# Substitutions in a nanobody against ATP synthase subunit gamma

The target was mitochondrial ATP synthase subunit gamma (ATPC) from Arabidopsis thaliana.

Target sequence: ISTQVVRNRMKSVKNIQKITKAMKMVAASKLRAVQGRAENSRGLWQPFTALLGDNPSIDVKKSVVVTLSSDKGLCGGINSTVVKVSRALYKLNAGPEKEVQFVIVGEKAKAIMFRDSKNDIVLSVTELNKNPLNYAQVSVLADDILKNVEFDALRIVYNKFHSVVAFLPTVSTVLSPEIIEKESEIGGKLGELDSYEIEGGETKGEILQNLAEFQFSCVMFNAVLENACSEMGARMSAMDSSSRNAGEMLDRLTLTYNRTRQASITTELIEIISGASALEAAK

Starting nanobody, numbered sequentially: EVQLVESGGGVVQPGRSLRLSCAASGFTFSDYAMHWVRQAPGKGLEWIGNIYYSGSTFYNPSLKSLVTISRDDSTNTLYLQMNSLRAEDTAIYYCARLPKYYRWSGTKLSFDYWGKGTLVTVSS

Structure prediction before any mutation:
């Protein structure tokens, strides 16, 4: 191995180290920009869940799994995790007379699931994060899902942000108005609804529809923001690891360079002493 | 290549019924929601209704009693049955496909493919 080959490799590794440090800093800046909004959105739907009930294990005939992923890679296991959970939900809910379909948000989950789940994908949207996320944008997407996808239960799969080193794979369940009404007749929770709110001339069915639509919009908004935070945190961690690995490789290459340079100098001196005429024009 | 071809249009007397067809090719028809839209002379587009891949239908409330949408996935054909036709139903009728895979645009999901249309003229 020549000293020039080692030097060229050292330059490449040093450039990789610089690039990964810069990418870490960009991810950190993006995380700071969205983290507060994600945390503030966590409470938006909790009162609706308390009112409408929460039965994530409910046995329904048509389940739709909404898988949230990123459009860009280099974010650790964020995308493989939501795909794994989505496939597990498929196995748990598919069966005779039970249908499971996927709605996929983001290029990375689409790419993974297209190979073996293509026939179960009913909707796939990419580039959601190309523009700044706000409730209005996510509510339009939520409305597109509700209008184009039939379901008894929607199960939204995302990575809830905990810290730059920890994400929690999370499933949030939203029931159709028809299932909510059916469960209220059995379980009694929506009896409280009858006592509070039928004053405006709307039917109970119309009220349940509006509440379910709003619940889904709020859950989607939080889930999209949480997943964006987790993506940025995971990218920071991945870039930090890559930068440290590049630094370690640079250290090993520096040692190799110094040893190779010492061997070349020694060889040149021996050749001069023995009458050999050439010194290699090494750097 | 995706193609949608409407047929069954023509001149029809008021009060009669007419069935339009849309032949689909170049995609897995059974996987897509399909729509009918019309445009009367000098007017904008009017949505008639849709049919999901499941067979469930939704209609424009102003047309609900006059139209029926159906599909035959074995022949890749979408149908529009219109009854009790009136002069104001004179229009070019289009079938349209809603995309399954799309890039977020910031606005409501819109149709990605349209047929050429078939003219229905209701004349007294």
């Amino acid at each position: 191995i020549s000293t020039q080959v080692v030097r060229n490799r050292m330059k490449s590794v040093k450039n990789i180290q610089k690039i990964t440090k810069a990418m870490k800093m960009v991810a950190a800046s993006k995380l700071r920009a969205v983290q507060g909004r994600a945390e503030n959105s966590r409470g938006l739907w909790q009162p609706f869940t308390a009112l409408l009930g929460d039965n994530p294990s409910i046995d329904v005939k048509k389940s739709v799994v909404v898988t949230l992923s990123s459009d860009k890679g280099l974010c650790g296991g964020i995308n493989s995790t939501v795909v794994k959970v989505s496939r597990a939900l498929y196995k748990l809910n598919a069966g005779p007379e039970k249908e499971v379909q996927f709605v996929i948000v983001g290029e990375k989950a689409k790419a993974i699931m297209f190979r073996d789940s293509k026939n179960d994908i009913v909707l796939s949207v990419t580039e959601l994060n190309k523009n700044p996320l706000n409730y209005a944008q996510v509510s339009v997407l939520a409305d597109d899902i509700l209008k184009n996808v039939e379901f008894d239960a929607l199960r939204i799969v995302y990575n809830k942000f905990h810290s730059v080193v920890a994400f929690l794979p999370t499933v949030s369940t939203v029931l159709s108005p028809e299932i909510i009404e059916k469960e209220s007749e059995i379980g009694g929770k929506l009896g409280e609804l009858d006592s509070y709110e039928i004053e405006g001339g709307e039917t109970k069915g119309e009220i349940l529809q509006n509440l379910a639509e709003f619940q889904f919009s709020c859950v989607m908004f939080n889930a999209v923001l949480e997943n964006a935070c987790s993506e940025m945190g995971a990218r920071m961690s991945a870039m930090d690891s890559s930068s440290r690995n590049a630094g370690e490789m640079l250290d090993r290459l520096t040692l190799t360079y110094n040893r190779t340079r010492q061997a070349s100098i020694t060889t040149e001196l021996i050749e001069i002493i023995s009458g050999a005429s050439a010194l290699e024009a090494a750097k | 290549e995706v193609q949608l071809v409407e047929s069954g249009g023509g001149v029809v007397q008021p009060g009669r019924s007419l069935r339009l067809s849309c032949a689909a090719s170049g995609f897995t028809f059974s996987d897509y929601a399909m729509h009918w839209v019309r445009q009367a002379p000098g007017k904008g587009l009017e949505w008639i209704g849709n049919i999901y891949y499941s067979g469930s239908t939704f209609y424009n409330p102003s047309l609900k009693s006059l139209v029926t949408i159906s599909r035959d996935d074995s022949t890749n054909t979408l149908y529009l049955q219109m009854n009790s036709l009136r002069a104001e139903d004179t229009a070019i009728y289009y079938c349209a496909r809603l995309p399954k895979y799309y890039r977020w645009s910031g606005t409501k999901l819109s149709f990605d493919y349209w047929g050429k249309g078939t003219l229905v003229t209701v004349s007294s």

All structures and outcomes here were computed predictions, and none was confirmed by experiment.

## Variant 1: P99G, R103S, K108R

With these three CDR3 substitutions, predicted binding deteriorated sharply versus the starting baseline. Binder R103 had formed a salt bridge with target E127, P99 had grazed target L123, and K108 had sat near the like-charged target K147. Losing the bridge while loosening the loop with glycine may have hurt, but the variant could not be placed reliably enough to tell.

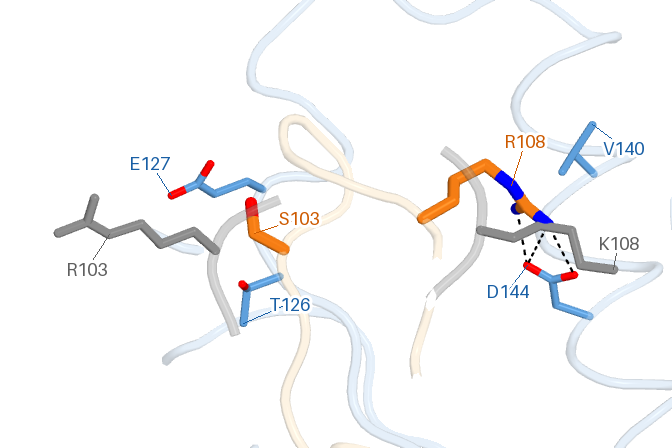
K108R and R103S near target T126, E127 and D144, with the old binder laid onto the new pose (old side chains gray, new orange, target blue). Each close-up shows one of several predicted models, with close polar atoms joined by dashes; a bond that most other predictions lack is treated as absent in the text.

## Variant 2: R103S, S105P, K108R

The binder bearing R103S, S105P and K108R fell far short of the baseline in the prediction. Binder S105 had made no stable target contact, but proline restricts the backbone and might have distorted CDR3 beside W104, which packed against target V125, L128 and L141. Again, no trustworthy pose emerged.

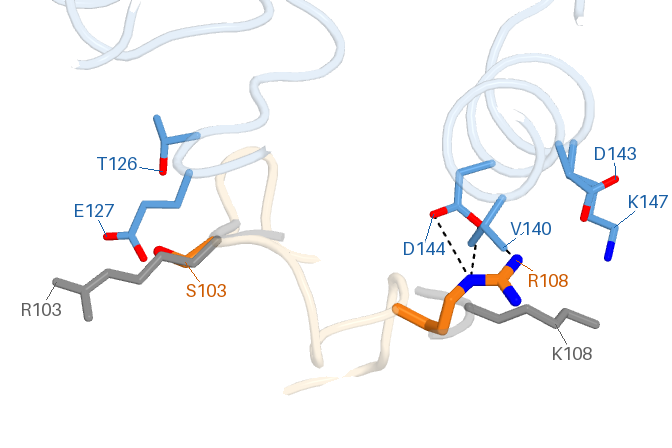
K108R and R103S with target E127, D143, D144 and K147.

## Variant 3: D31R, R103S, K108R

With D31R, R103S and K108R introduced, modelled affinity fell. Position 31 in CDR1 had no lasting contact with either charge, and R108 only brushed target V140. S103 traded the salt bridge to target E127 for a hydrogen bond to target T126, possibly a poor exchange in this background.

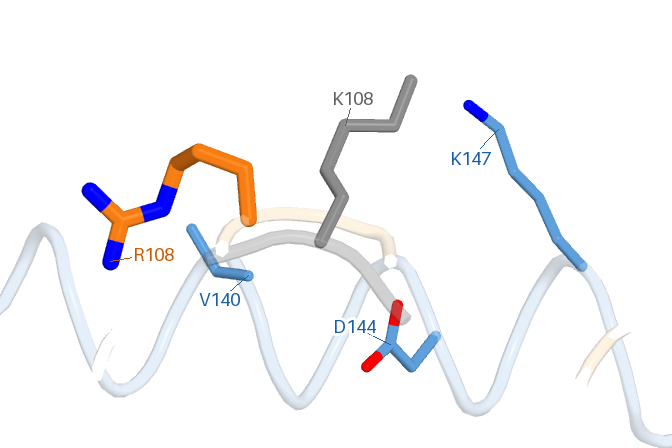
K108R beside target V140, D144 and K147.

## Variant 4: N50Y, R103S, K108R

With N50Y, R103S and K108R, the binder was expected to bind about as tightly as the baseline. In CDR2, the larger Y50 lightly touched target residues K147 to E150, where N50 had made no steady contact, and binder Y52 gained a hydrogen bond to the target E150 backbone. R108 formed salt bridges with target D143 and D144. These gains may have offset the lost R103 bridge.

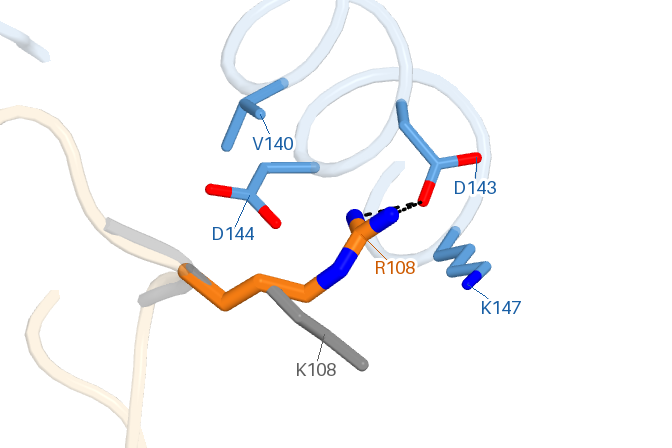
K108R among target V140, D143, D144 and K147.

## Variant 5: Y102F, R103T, K108R

When Y102F, R103T and K108R were introduced, predicted binding declined. Binder Y102 had paired its backbone with target S124 and T126, as neighbouring strands do in a sheet. In a shifted pose, F102 paired with target V122 and S124 instead, and binder K100 lost its backbone bond to target S124. T103 made only faint contact and R108 none that lasted. The slipped pairing plausibly hurt, though no single substitution could be blamed.

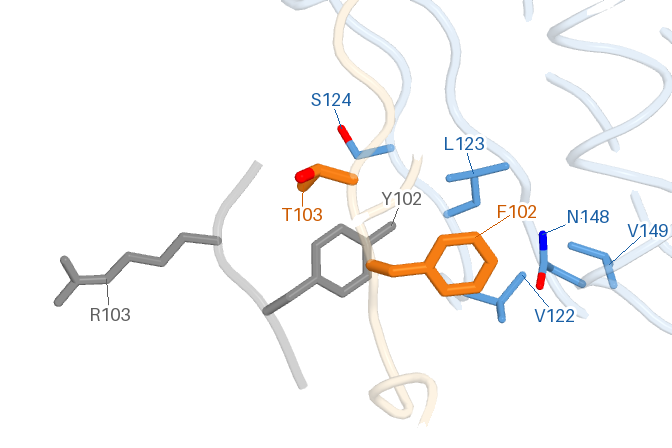
Y102F and R103T near target V122, L123 and S124, with the old binder laid onto the new pose.

## Variant 6: Y53H, L98F, R103S

With Y53H, L98F and R103S, predicted binding improved, and this variant became the baseline. At the base of CDR3, L98 had packed against target N148 alone, whereas F98 also reached target L123 and D144. Binder H35 gained a hydrogen bond to target N148, while W47 and F58 settled against target K147.

S103 hydrogen-bonded to target T126, and H53 gave up the tyrosine's packing on target Q101 and V122 for light contacts. Better filling by the phenylalanine ring was an appealing explanation, but the three substitutions arrived together.

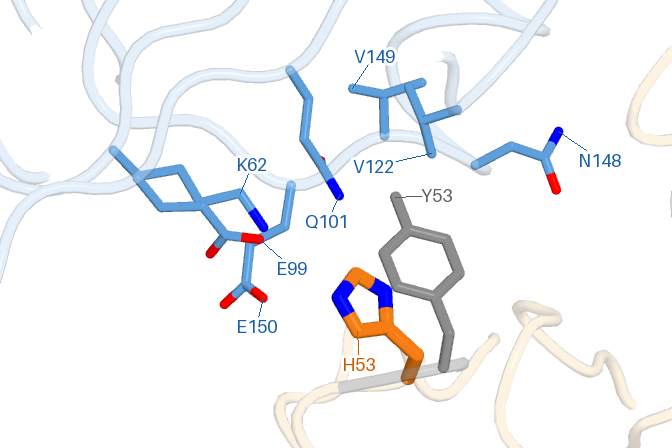
Y53H near target K62, E99, Q101 and V122.

## Variant 7: W104T

The binder bearing W104T was predicted to perform like the baseline and was not kept. The tryptophan had covered target V125, L128, Q137 and L141. Threonine preserved the backbone bond to target T126 and the packing on L128, and added hydrogen bonds to the target backbone from T126 to L128. Polar contacts apparently made up for the lost hydrophobic surface.

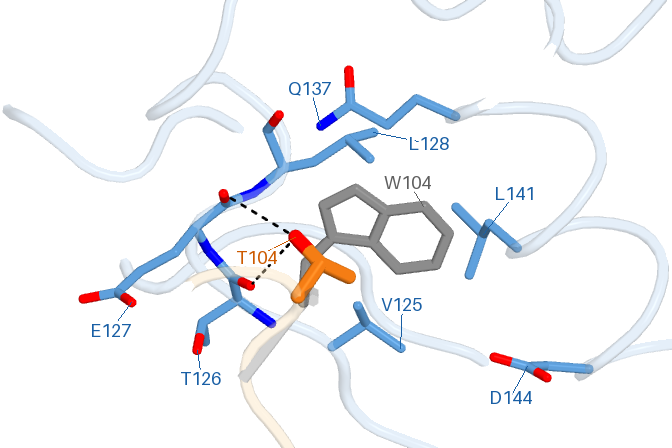
W104T with target V125, T126, L128, Q137 and L141.

## Variant 8: A33S, H53Y, K108R

With A33S, H53Y and K108R introduced, computed affinity held steady. S33 in CDR1 hydrogen-bonded to target N148, the restored Y53 packed against target Q101 and V122, and R108 bridged to target D143. Binder K100 lost a hydrogen bond to the target I121 backbone, but the contacts did not clearly explain why the additions brought no gain.

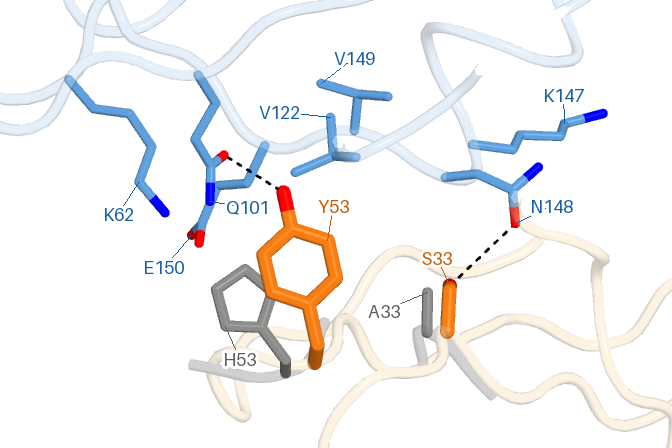
H53Y and A33S with target Q101, V122 and N148.

## Variant 9: L109E

With L109E, the binder was expected to bind slightly more tightly, and the substitution was carried forward. In the baseline, this CDR3 leucine had no stable partner. Glutamate formed a salt bridge with target K147 but also approached target D143 and D144, whose negative charges may have limited the benefit.

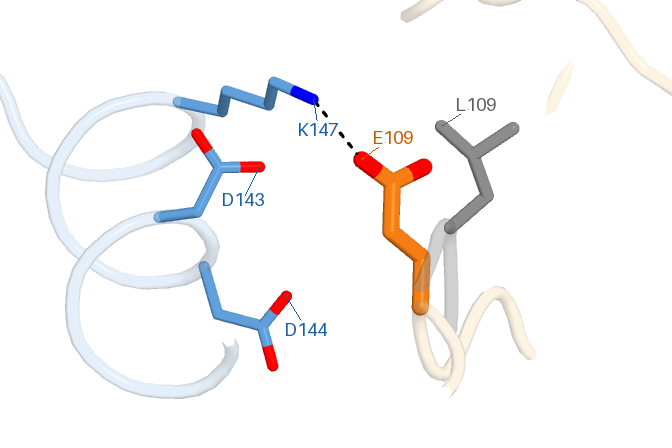
L109E beside target D143, D144 and K147.

## Variant 10: A33T

When A33T was introduced, predicted binding stayed level, so alanine remained. It had only grazed target K147 and N148, while threonine packed against N148 and hydrogen-bonded to its backbone. A buried hydroxyl gives up bonds to water, which may have cancelled the gain.

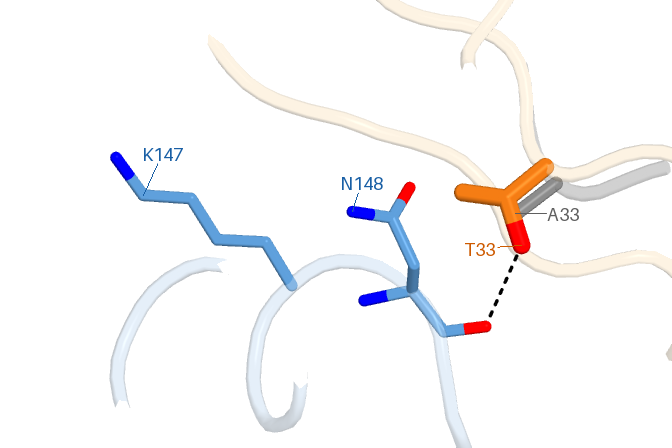
A33T beside target K147 and N148.

## Variant 11: F98L, K108R, E109L

With F98L, K108R and E109L, predicted binding deteriorated severely. Two of these were reversions, removing the ring that lay against target L123, D144 and N148 and the glutamate that bridged to target K147. The new pose was too uncertain to interpret. The result fitted an important role for binder F98 without isolating it.

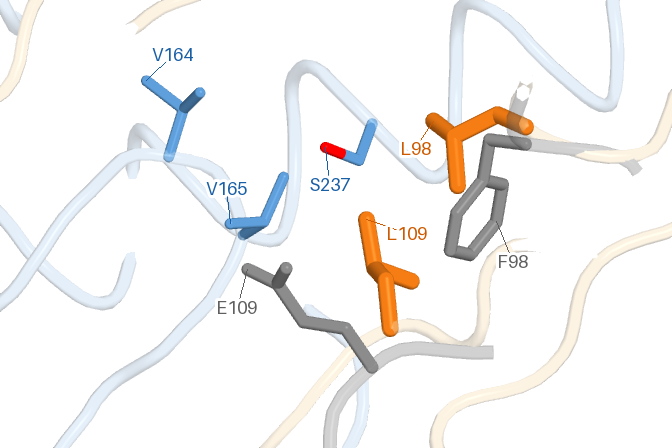
E109L and F98L with target V164, V165 and S237, with the old binder laid onto the new pose.

## Variant 12: A33V

The binder bearing A33V roughly matched the baseline in the prediction and was not retained. Valine packed against target N148, which alanine had merely brushed. Since the similarly shaped threonine had also been neutral, position 33 seemed to accept small side chains regardless of polarity.

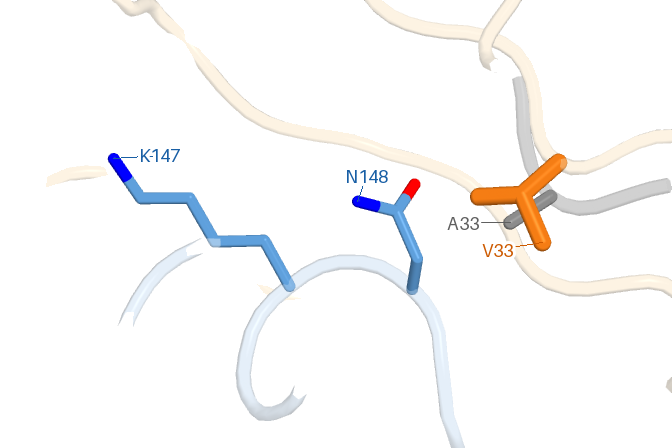
A33V next to target K147 and N148.

## Variant 13: F98R, S103Q

With F98R and S103Q introduced, modelled affinity fell. The pose shifted, and R98 held on to target N148, bonding to its backbone, but lacked the ring's packing on target L123 and D144. Q103 replaced the serine's hydrogen bond to target T126 with glancing contacts, and binder H35 and Y52 stopped packing on target K147. Either long, polar side chain could have disturbed the fit.

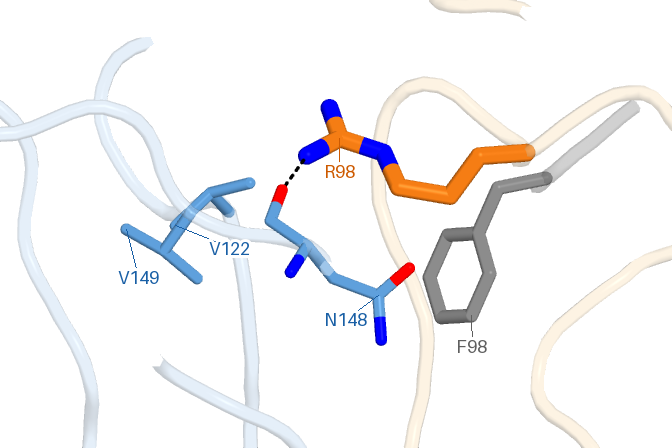
F98R near target V122, N148 and V149, with the old binder laid onto the new pose.

## Variant 14: H53R

With H53R, the binder was expected to bind more tightly, and it became the baseline. The CDR2 histidine had scarcely reached target K62, whereas arginine formed a salt bridge with target E99. As the only substitution, it earned the credit, probably through its greater reach and dependable positive charge. Binder E109 also no longer sat close to target D143 and D144.

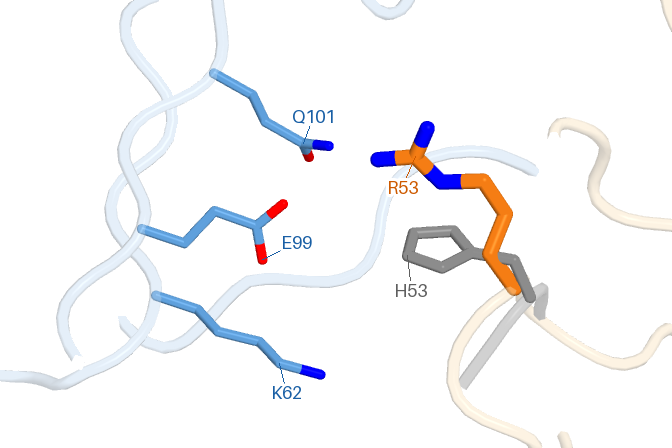
H53R with target K62, E99 and Q101.

## Variant 15: S30D, A33T, K108R

When S30D, A33T and K108R were introduced, predicted binding held steady, and none was kept. Position 30 in CDR1 had no stable contact before or after, and R108 lost the lysine's light touch on target V140. T33 again bonded to the target N148 backbone without evident benefit.

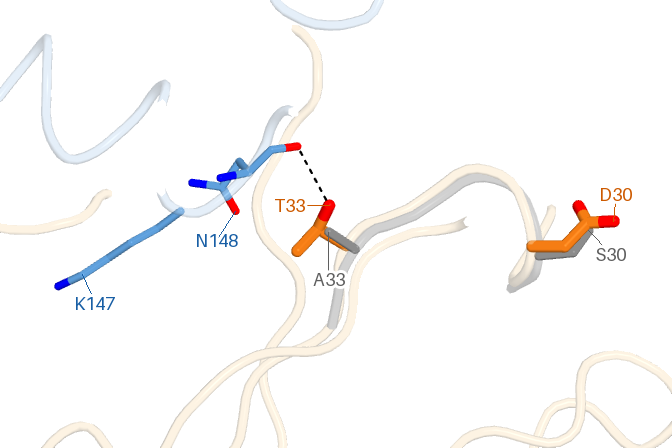
A33T and S30D with target K147 and N148.

## The resulting design

Variant 14 was the best overall. It carried Y53R, L98F, R103S and L109E relative to the start and was predicted to bind far better, with a confidently modelled interface.

Final sequence: EVQLVESGGGVVQPGRSLRLSCAASGFTFSDYAMHWVRQAPGKGLEWIGNIYRSGSTFYNPSLKSLVTISRDDSTNTLYLQMNSLRAEDTAIYYCARFPKYYSWSGTKESFDYWGKGTLVTVSS

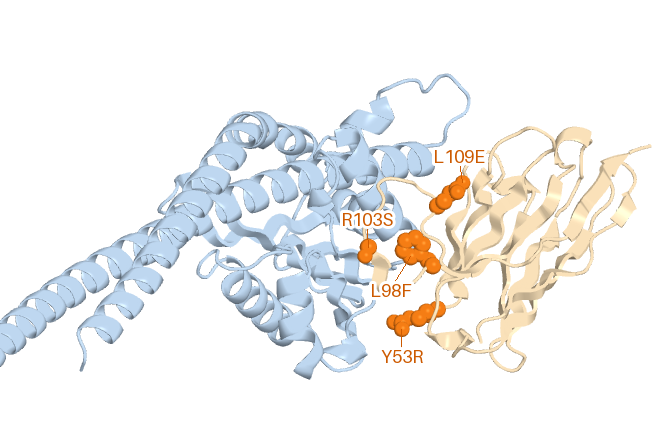
The whole final complex, with the target pale blue, the binder pale orange and side chains that differ from the start as orange spheres.

## What this target wants from a binder

The predictions favored a CDR3 whose backbone, at positions 100, 102 and 104, paired with target S124 and T126. Aromatic side chains surrounded that pairing, with binder Y101 against target F114 and Y102 against target L123 and V125. Position 104 accepted tryptophan or threonine. Serine served at 103 alongside F98, although no variant lacking both R103 and F98 improved.

They also favored close packing around target K147 and N148, supplied by binder H35, W47, Y52, F58 and a phenylalanine at 98, while S54 and S56 hydrogen-bonded to target E150. Charge helped plainly with arginine at 53, facing target E99, and slightly with glutamate at 109.

Extra contacts from position 33 brought no predicted gain, nor did any combination containing K108R. The changes to avoid, though tested only in combinations, were replacing F98, pairing Y102F with R103T, and altering CDR3 backbone flexibility with P99G or S105P.